Target, a NUDIX hydrolase from unclassified Halobacteriales (possibly one domain of it): MDHDTTTTWSVQGDAVVDGNTSASPQNESLVIRQGAKALVRDDDEVLLVTERRDDGSTFCTLPGGGVEAGESRQECLQREYREELNCRVDVGPPVGTCLYHHQTLPNTATVYTVFEATPAGRPRPNPRENVVACHWQDPNAPPAETLEPFQRVLANISE

Starting binder, a 64-residue minibinder: SYEESLEKAAEYADEAFSEAEENGSPDVEAFEELRDMLFLMTYYYKKGNYDKLREVLEDYLSRN

Predicted starting complex, target first:
């Protein structure tokens, strides 16, 4: 899968309903979501997951996902960690944040909060959630397929 | 609505900043920067200044 050439941001204009006046901006929509990610440490390493996209390509990221209606970021992370890795997790303080611009439609960005997290047991990837592997990694040298904003977060917290 | 989405994102970022500050988190400035950027995006959206909104976002992304 080609990873892209240019990422284009657009902003929803005031012409949302009709959207057909000559004064309307051509860059029409932006969706901003909230998310939570877990930083799980073992000595000098951190836990990463490999996820598979619908097209079969893979990427690496931290465990976690998007906040659903009615849950806190901590509740989101507890739910996502259980879904993705079949394990409970105790959520600690926030340690990093990033804005991730999704390279797929619609034009979407997610505001992630990265929390220290302590698992209650051994993680077991859940393929039904498109999590195909988990691995301990040096945060200063993550796999190249690690999503770029999280590479920056990992570099910052490994100081 | 998009305005509500931006406002909620800014609110969550502000909560995260406050929590990071209270816990003495190592990267508190990153939380503050993201919160400030989202408030500014919300401000320009409300004024209908979408060129400035895009500029604020693109500038943030170029640094982060």
């Amino acid at each position: 899968m080609d990873h892209d050439t240019t990422t284009t941001w657009s902003v929803q204009g005031d012409a949302v309903v009709d959207g057909n006046t000559s004064a309307s901006p051509q860059n029409e929509s932006l969706v901003i979501r909230q998310g939570a990610k877990a930083l799980v440490r073992d000595d000098d390493e951190v836990l990463l997951v490999t996820e598979r996209r619908d097209d079969g390509s893979t990427f690496c990221t931290l465990p976690g996902g998007g906040v659903e209606a009615g849950e806190s970021r901590q509740e989101c992370l507890q739910r996502e960690y259980r879904e993705e890795l079949n394990c409970r997790v105790d959520v600690g303080p926030p340690v990093g944040t990033c804005l991730y611009h999704h390279q797929t439609l619609p034009n979407t960005a997610t505001v992630y909060t990265v929390f220290e997290a302590t698992p209650a047991g051994r993680p077991r990837p859940n393929p039904r959630e498109n999590v195909v592997a988990c691995h301990w990694q040096d945060p200063n040298a993550p796999p190249a397929e690690t999503l770029e904003p999280f590479q920056r977060v990992l570099a910052n917290i490994s100081e | 609505s998009y305005e509500e989405s931006l406002e909620k994102a800014a609110e969550y970022a502000d909560e995260a900043f406050s929590e990071a500050e209270e816990n003495g988190s190592p990267d508190v400035e990153a939380f503050e920067e993201l919160r400030d950027m989202l408030f500014l995006m919300t401000y320009y959206y409300k004024k209908g200044n979408y060129d400035k909104l895009r500029e604020v976002l693109e500038d943030y992304l170029s640094r982060n």

The site lies mostly on the target's strands, around Ile32, Gln34, Val95 to Leu99, His101 and Val111, with Leu30 and Pro94 in loops and Arg73 and Arg152 in helices. The binder has three helices. At the start, its first sets Tyr12 against target Gln34 and pairs Glu15 and Glu19 with target Arg73. Its second lays Phe31 and Leu34 along the strands, and its third reaches target Leu99. All structures and changes in binding here are predictions, not measurements. Each round mutates the parent, meaning the best design so far.

Round 1 makes N64H, and one would expect this variant to bind about as tightly as the parent. The binder's last residue hydrogen-bonds to target Arg152 through its own backbone, which histidine does just as asparagine did, so the side chain probably matters little. Elsewhere, binder Tyr2 loses its hydrogen bond to target Gln12 and binder Tyr50 leaves target Gly13, at no evident cost. The parent stays.

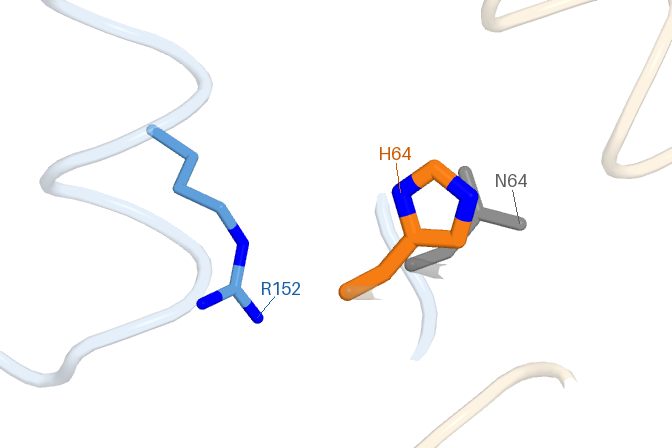
N64H beside target Arg152, with the old side chain gray, the new one orange and target residues blue. Only one of the repeated predictions is pictured each time, with dashes for its possible hydrogen bonds; the text counts only contacts that most of the models share.

Round 2 combines A16G, F31Q and L57Y, and the binder bearing them is predicted to engage the target more tightly than the parent does. In helix 2, Phe31 lay across target Pro94 to Thr97, whereas glutamine hydrogen-bonds to both the backbone and the side chain of Thr97. In helix 3, Leu57 only grazed target Leu99. The larger tyrosine reaches target Leu30, Leu99, His101 and Ala109 and hydrogen-bonds to the histidine. Position 16 in helix 1 makes little contact either way.

The binder also shifts: its Tyr2 moves to the backbone of target Leu30, its Ser5 and Lys8 meet target Gln34, and its Glu19 loses the salt bridge to target Arg73. The new contacts at 31 and 57 plausibly explain the gain, though no mutation is tested alone. All three carry forward.

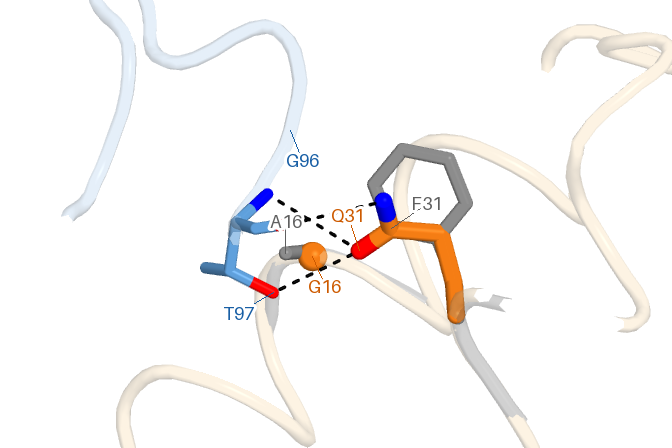
F31Q and A16G near target Gly96 and Thr97, with the old binder laid onto the new pose.

Round 3 tries Y12R, Q31Y and L34F, which together probably bind far worse than the parent. No reliable pose emerges, so only the old contacts offer clues. Arginine at 12 would bring a positive charge to where tyrosine lay against target Arg73. Tyrosine at 31 gives up the amide that bonded to target Thr97, and phenylalanine at 34 adds bulk over target Thr97 to Leu99. Any of these could be responsible, and none is kept.

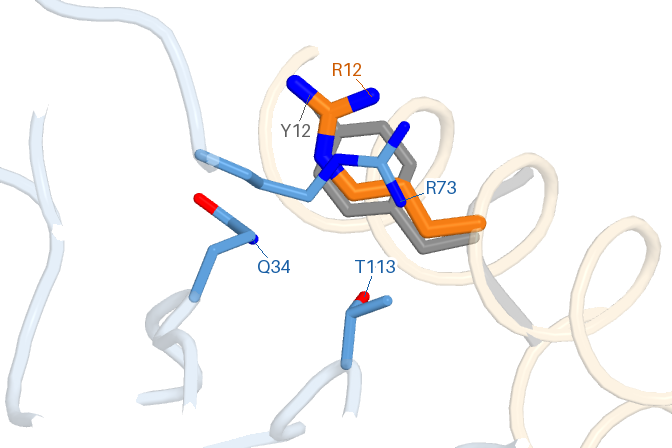
Y12R near target Gln34, Arg73 and Thr113, with the variant laid onto the parent's pose.

Round 4 introduces S5A, A9V and G48W. Bearing these, the binder is predicted to bind much less strongly, and its placement is uncertain. In the parent, Ala9 of helix 1 rests on target Val111, where a branched side chain may not fit. Binder Ser5 bonds to target Gln34 through its backbone, which alanine retains. Gly48 has no steady target contact, but replacing a loop glycine with tryptophan could strain the binder's fold. The parent is unchanged.

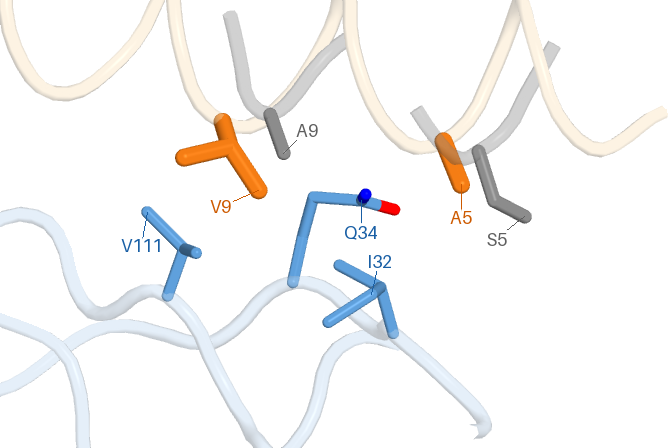
A9V and S5A near target Ile32, Gln34 and Val111, with the variant laid onto the parent's pose.

Round 5 brings Y2R, K8R and M41E, and one would expect much weaker binding than the parent's. The variant has no dependable pose. Binder Tyr2 lay against target Leu30 and binder Met41 against target Ile32, so the mutations put charges next to hydrophobic side chains, a likely penalty. K8R, beside target Gln34, is chemically milder, but its effect cannot be separated. The set is dropped.

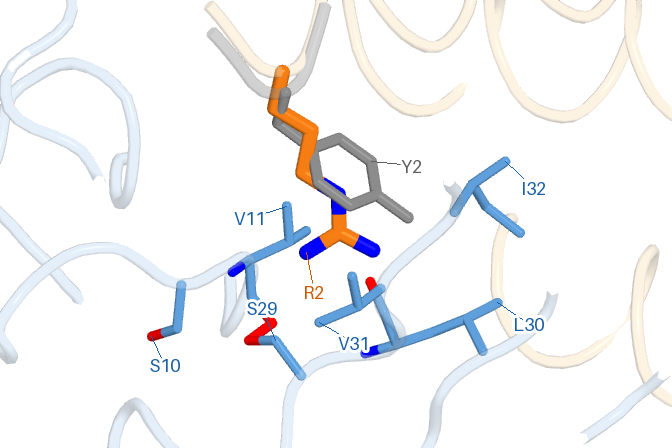
Y2R near target Ser10, Val11 and Ser29 to Ile32, with the variant laid onto the parent's pose.

Round 6 makes L34V alone, and this binder is predicted to engage the target far less tightly than the parent does. Leucine reaches from helix 2 onto target Thr97, Cys98 and Leu99, while the valine variant cannot be placed with confidence. Valine is also hydrophobic, but it is shorter, branches next to the backbone and suits helices less well. The position seems to need leucine's particular shape, and Leu34 stays.

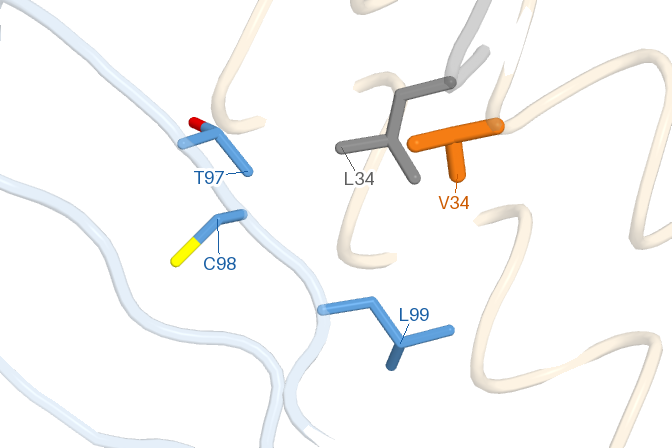
L34V beside target Thr97, Cys98 and Leu99.

Round 7 makes E19I, which probably binds far better than the parent. Without its salt bridge since round 2, this glutamate in helix 1 only brushed target Pro94. Isoleucine sits against target Pro94 and Val95, and the binder shifts so that its Glu15 also meets Pro94. A hydrophobic side chain likely suits this nonpolar patch better than a carboxylate, which prefers to stay in water. The variant becomes the parent.

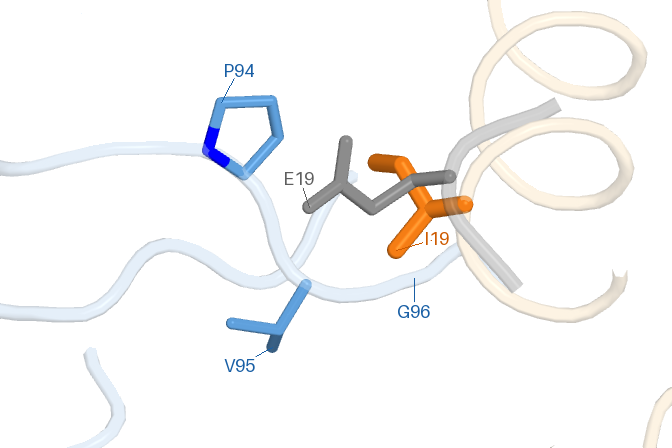
E19I beside target Pro94, Val95 and Gly96.

Round 8 combines Y12D, L34F and Y57F. With these substitutions, the binder is expected to bind much less strongly. Asp12 forms a salt bridge with target Arg73 but gives up tyrosine's contact with target Gln34. Phe34 covers the same residues as leucine. Phe57 retains much of the hydrophobic packing but, lacking the hydroxyl, loses target His101. The pose moves, and the binder's hydrogen bonds to target Leu30 and Gln34 disappear. The new salt bridge apparently cannot offset the combined changes, and the parent is retained.

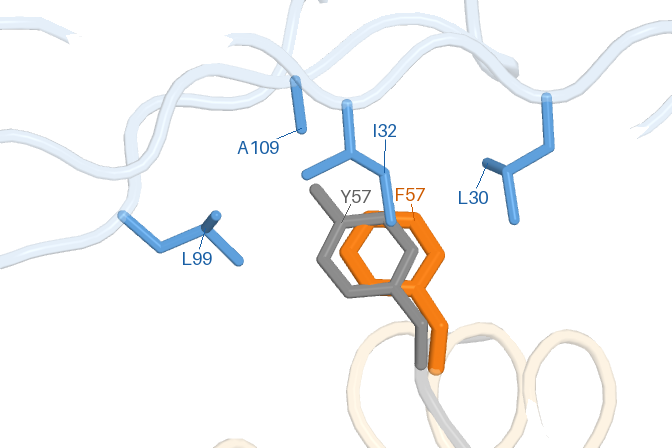
Y57F among target Leu30, Ile32, Leu99 and Ala109, with the old binder laid onto the new pose.

Round 9 tries S5Q, D27S and E33A, and one would expect the variant to bind far more weakly than the parent. Gln5 no longer makes serine's backbone bond to target Gln34, and Ser27, in a loop, loses aspartate's contact with target Asn156. Position 33 has no steady contact before or after. As the binder shifts, its Leu6 leaves target Ile32 and its Lys8 leaves target Gln34, suggesting that the start of helix 1 has loosened. These mutations are discarded.

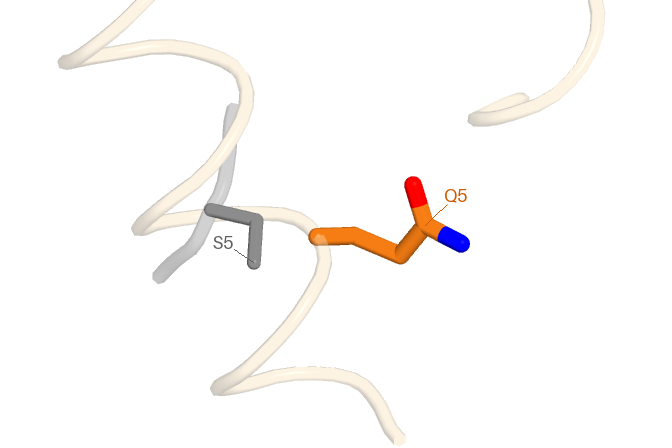
S5Q, with the old binder laid onto the new pose and no target residue close enough to draw.

Round 10 introduces I19V, A30S and L40E, and the resulting binder is predicted to engage the target more tightly than the parent does. Valine keeps isoleucine's contacts with target Pro94 and Val95, and binder Gln31 now also rests on target Gly96. Binder positions 30 and 40 become more polar but make no steady target contact in either form. The contacts do little to explain the gain, and no single mutation can be credited. All three pass into the new parent.

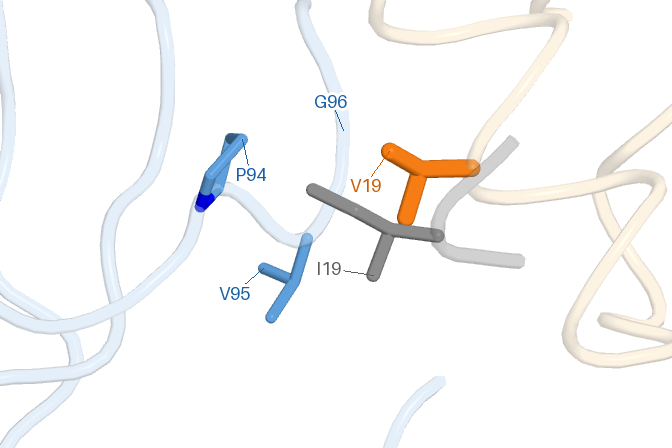
I19V beside target Pro94, Val95 and Gly96.

Round 11 makes Y12L, which probably binds far worse than the parent. Leucine still touches target Gln34 and Arg73, but the binder moves, breaking its contacts from Ser5 to target Gln34, Glu15 to target Pro94 and Gln31 to target Gly96. Tyrosine's broad, flat ring can lie against amide and guanidinium groups, and it may hold the whole helix in register in a way leucine cannot. Tyr12 stays.

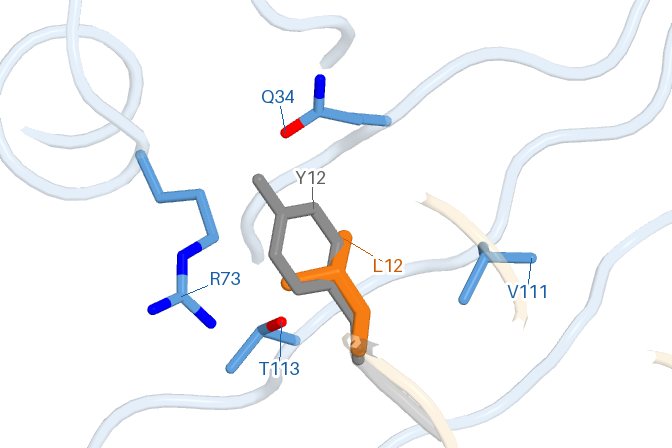
Y12L among target Gln34, Arg73, Val111 and Thr113.

Round 12 combines Y12L, A13K and V19I. Bearing them, the binder is predicted to bind much less strongly, with no trustworthy pose. Y12L is already costly alone and may be sufficient explanation. Lysine adds length and charge where binder Ala13 just reached target Thr97, while isoleucine at 19 was well accommodated in round 7. None carries forward.

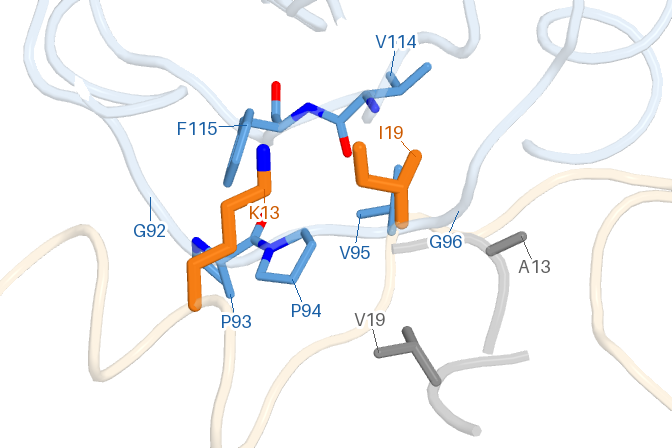
V19I and A13K near target Gly92 to Gly96, Val114 and Phe115, with the variant laid onto the parent's pose.

Round 13 brings A9R, A13M and M37L, and one would expect far weaker binding than the parent's. The variant finds no convincing placement. Both alanines of helix 1 sit near the target's strands, Ala9 on Val111 and Ala13 at the edge of Thr97, so long side chains may prop the helix away. That would agree with round 4, though neither round isolates position 9. Binder Met37 had only slight contact with target Leu99. The parent stands.

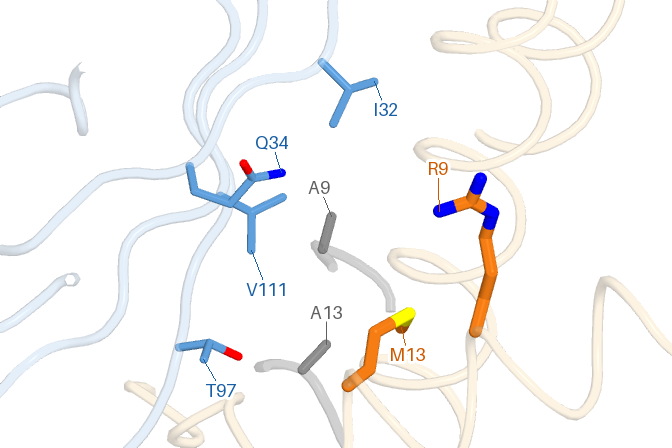
A9R and A13M near target Ile32, Gln34, Thr97 and Val111, with the variant laid onto the parent's pose.

Round 14 tries V19E, Q31F and Y57L, and this binder is expected to engage the target far less tightly than the parent does. Each mutation restores a starting residue. Glu19 touches target Pro94 but loses Val95. Phe31 covers target Val95 to Thr97 without glutamine's hydrogen bonds, and Leu57 only skims target Leu30 and Leu99, missing His101. The shifted binder gains contacts through its Ser25 to Asp27 loop, but these do not appear to compensate. The result supports the earlier mutations as a group, and the parent keeps them.

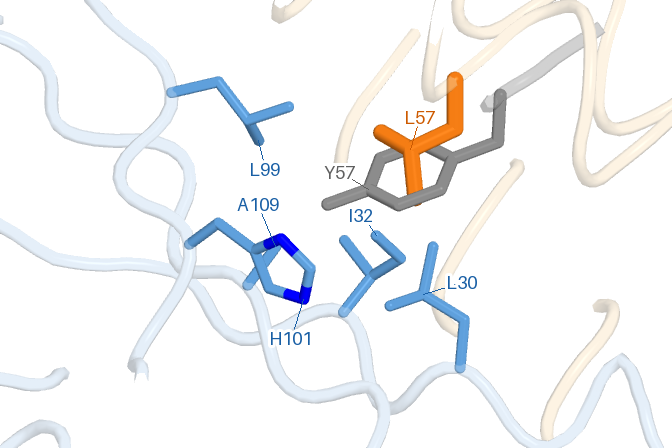
Y57L near target Leu30, Ile32, Leu99, His101 and Ala109.

Round 15 introduces S5A, L34F and M37H, which probably bind far worse than the parent. The pose is too uncertain to show new contacts. Phenylalanine may fit target Thr97 to Leu99 less well than leucine, and histidine brings a polar ring near target Leu99. S5A and L34F have each appeared in weaker variants before, but always with other mutations, so the cause is unresolved. The set is not kept.

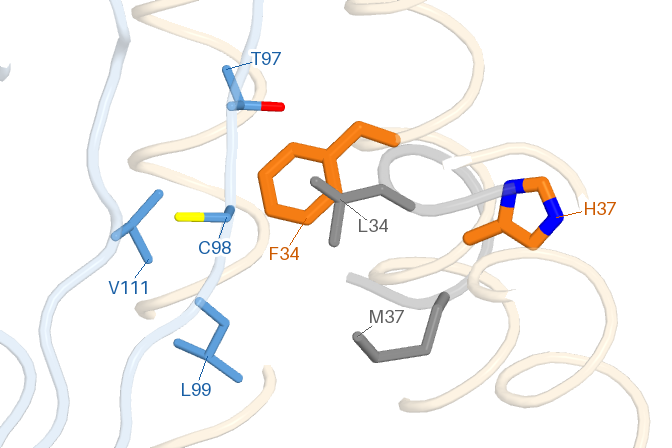
L34F and M37H near target Thr97 to Leu99 and Val111, with the variant laid onto the parent's pose.

Round 16 combines S5F, E15D and Y50L. With these, the binder is predicted to bind much less strongly. Phe5 spreads over target Trp9, Ile32 to Gln34 and Arg73, replacing serine's backbone bond. The shorter Asp15 loses glutamate's salt bridge to target Arg73, and Leu50 gains only a glancing contact with target Val11. Binder Lys8 and Ala9 come away from target Gln34 and Val111, so the new ring may make its contacts by displacing helix 1. The parent remains.

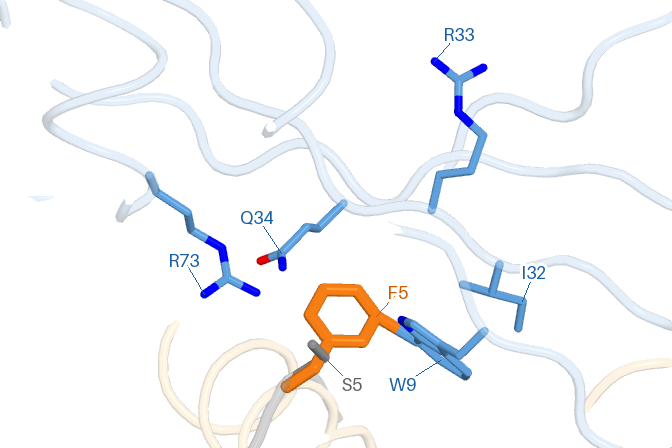
S5F among target Trp9, Ile32, Arg33, Gln34 and Arg73, with the old binder laid onto the new pose.

Round 17 makes L6F, Y12D and E15R, and one would expect far weaker binding than the parent's. Phe6 extends from target Ile32 to Trp9 and Gln34. Asp12 takes over the salt bridge to target Arg73 and hydrogen-bonds to target Thr113, while Arg15 keeps only the contact with target Pro94. In the shifted pose, binder Tyr2 loses its bond to target Leu30, and binder Lys8 and Ala9 again lose their partners. As in round 8, an acid at 12 seems a poor substitute for the ring, though the other mutations may contribute. The variant is set aside.

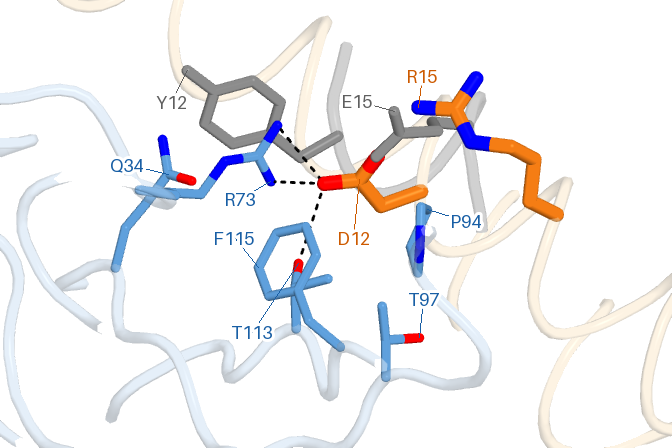
Y12D and E15R near target Gln34, Arg73, Pro94, Thr97, Thr113 and Phe115.

The best design overall comes from round 10. It carries A16G, E19V, A30S, F31Q, L40E and L57Y, has a confidently modelled interface, and is predicted to bind far better than the starting binder.

Final binder: SYEESLEKAAEYADEGFSVAEENGSPDVESQEELRDMLFEMTYYYKKGNYDKLREVYEDYLSRN

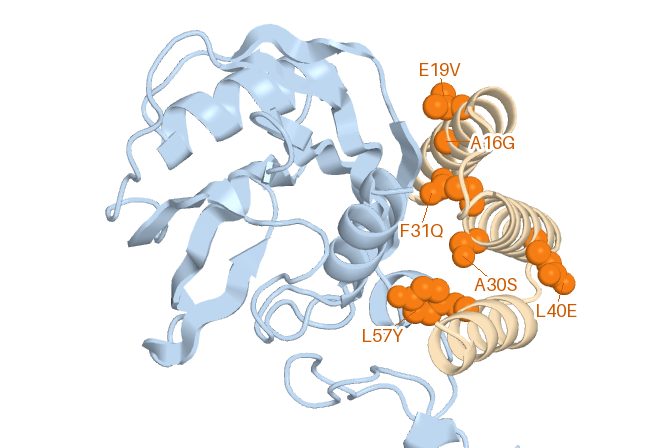
The final complex, with the target pale blue, the binder pale orange and side chains that differ from the start as orange spheres.

Against this target, the predictions favor close hydrophobic packing along the strands, with a few well-placed polar groups. Single mutations give the firmest evidence: the binder does best with tyrosine at 12 against target Gln34 and Arg73, a branched hydrophobic residue at 19 on target Pro94 and Val95, and leucine at 34 on target Thr97 to Leu99. Combined mutations point to glutamine at 31 for hydrogen bonding to target Thr97, tyrosine at 57 to span target Leu30, Leu99 and His101, and glutamate at 15 to pair with target Arg73. The side chain at 64 appears to matter little.

The predictions disfavor an acid at 19 and even the conservative swaps Y12L and L34V. More tentatively, they disfavor larger residues at binder positions 5, 9 and 13, and charges facing target Leu30 or Ile32. An added salt bridge or aromatic contact is no assurance of better predicted binding when helix 1 moves out of place with it.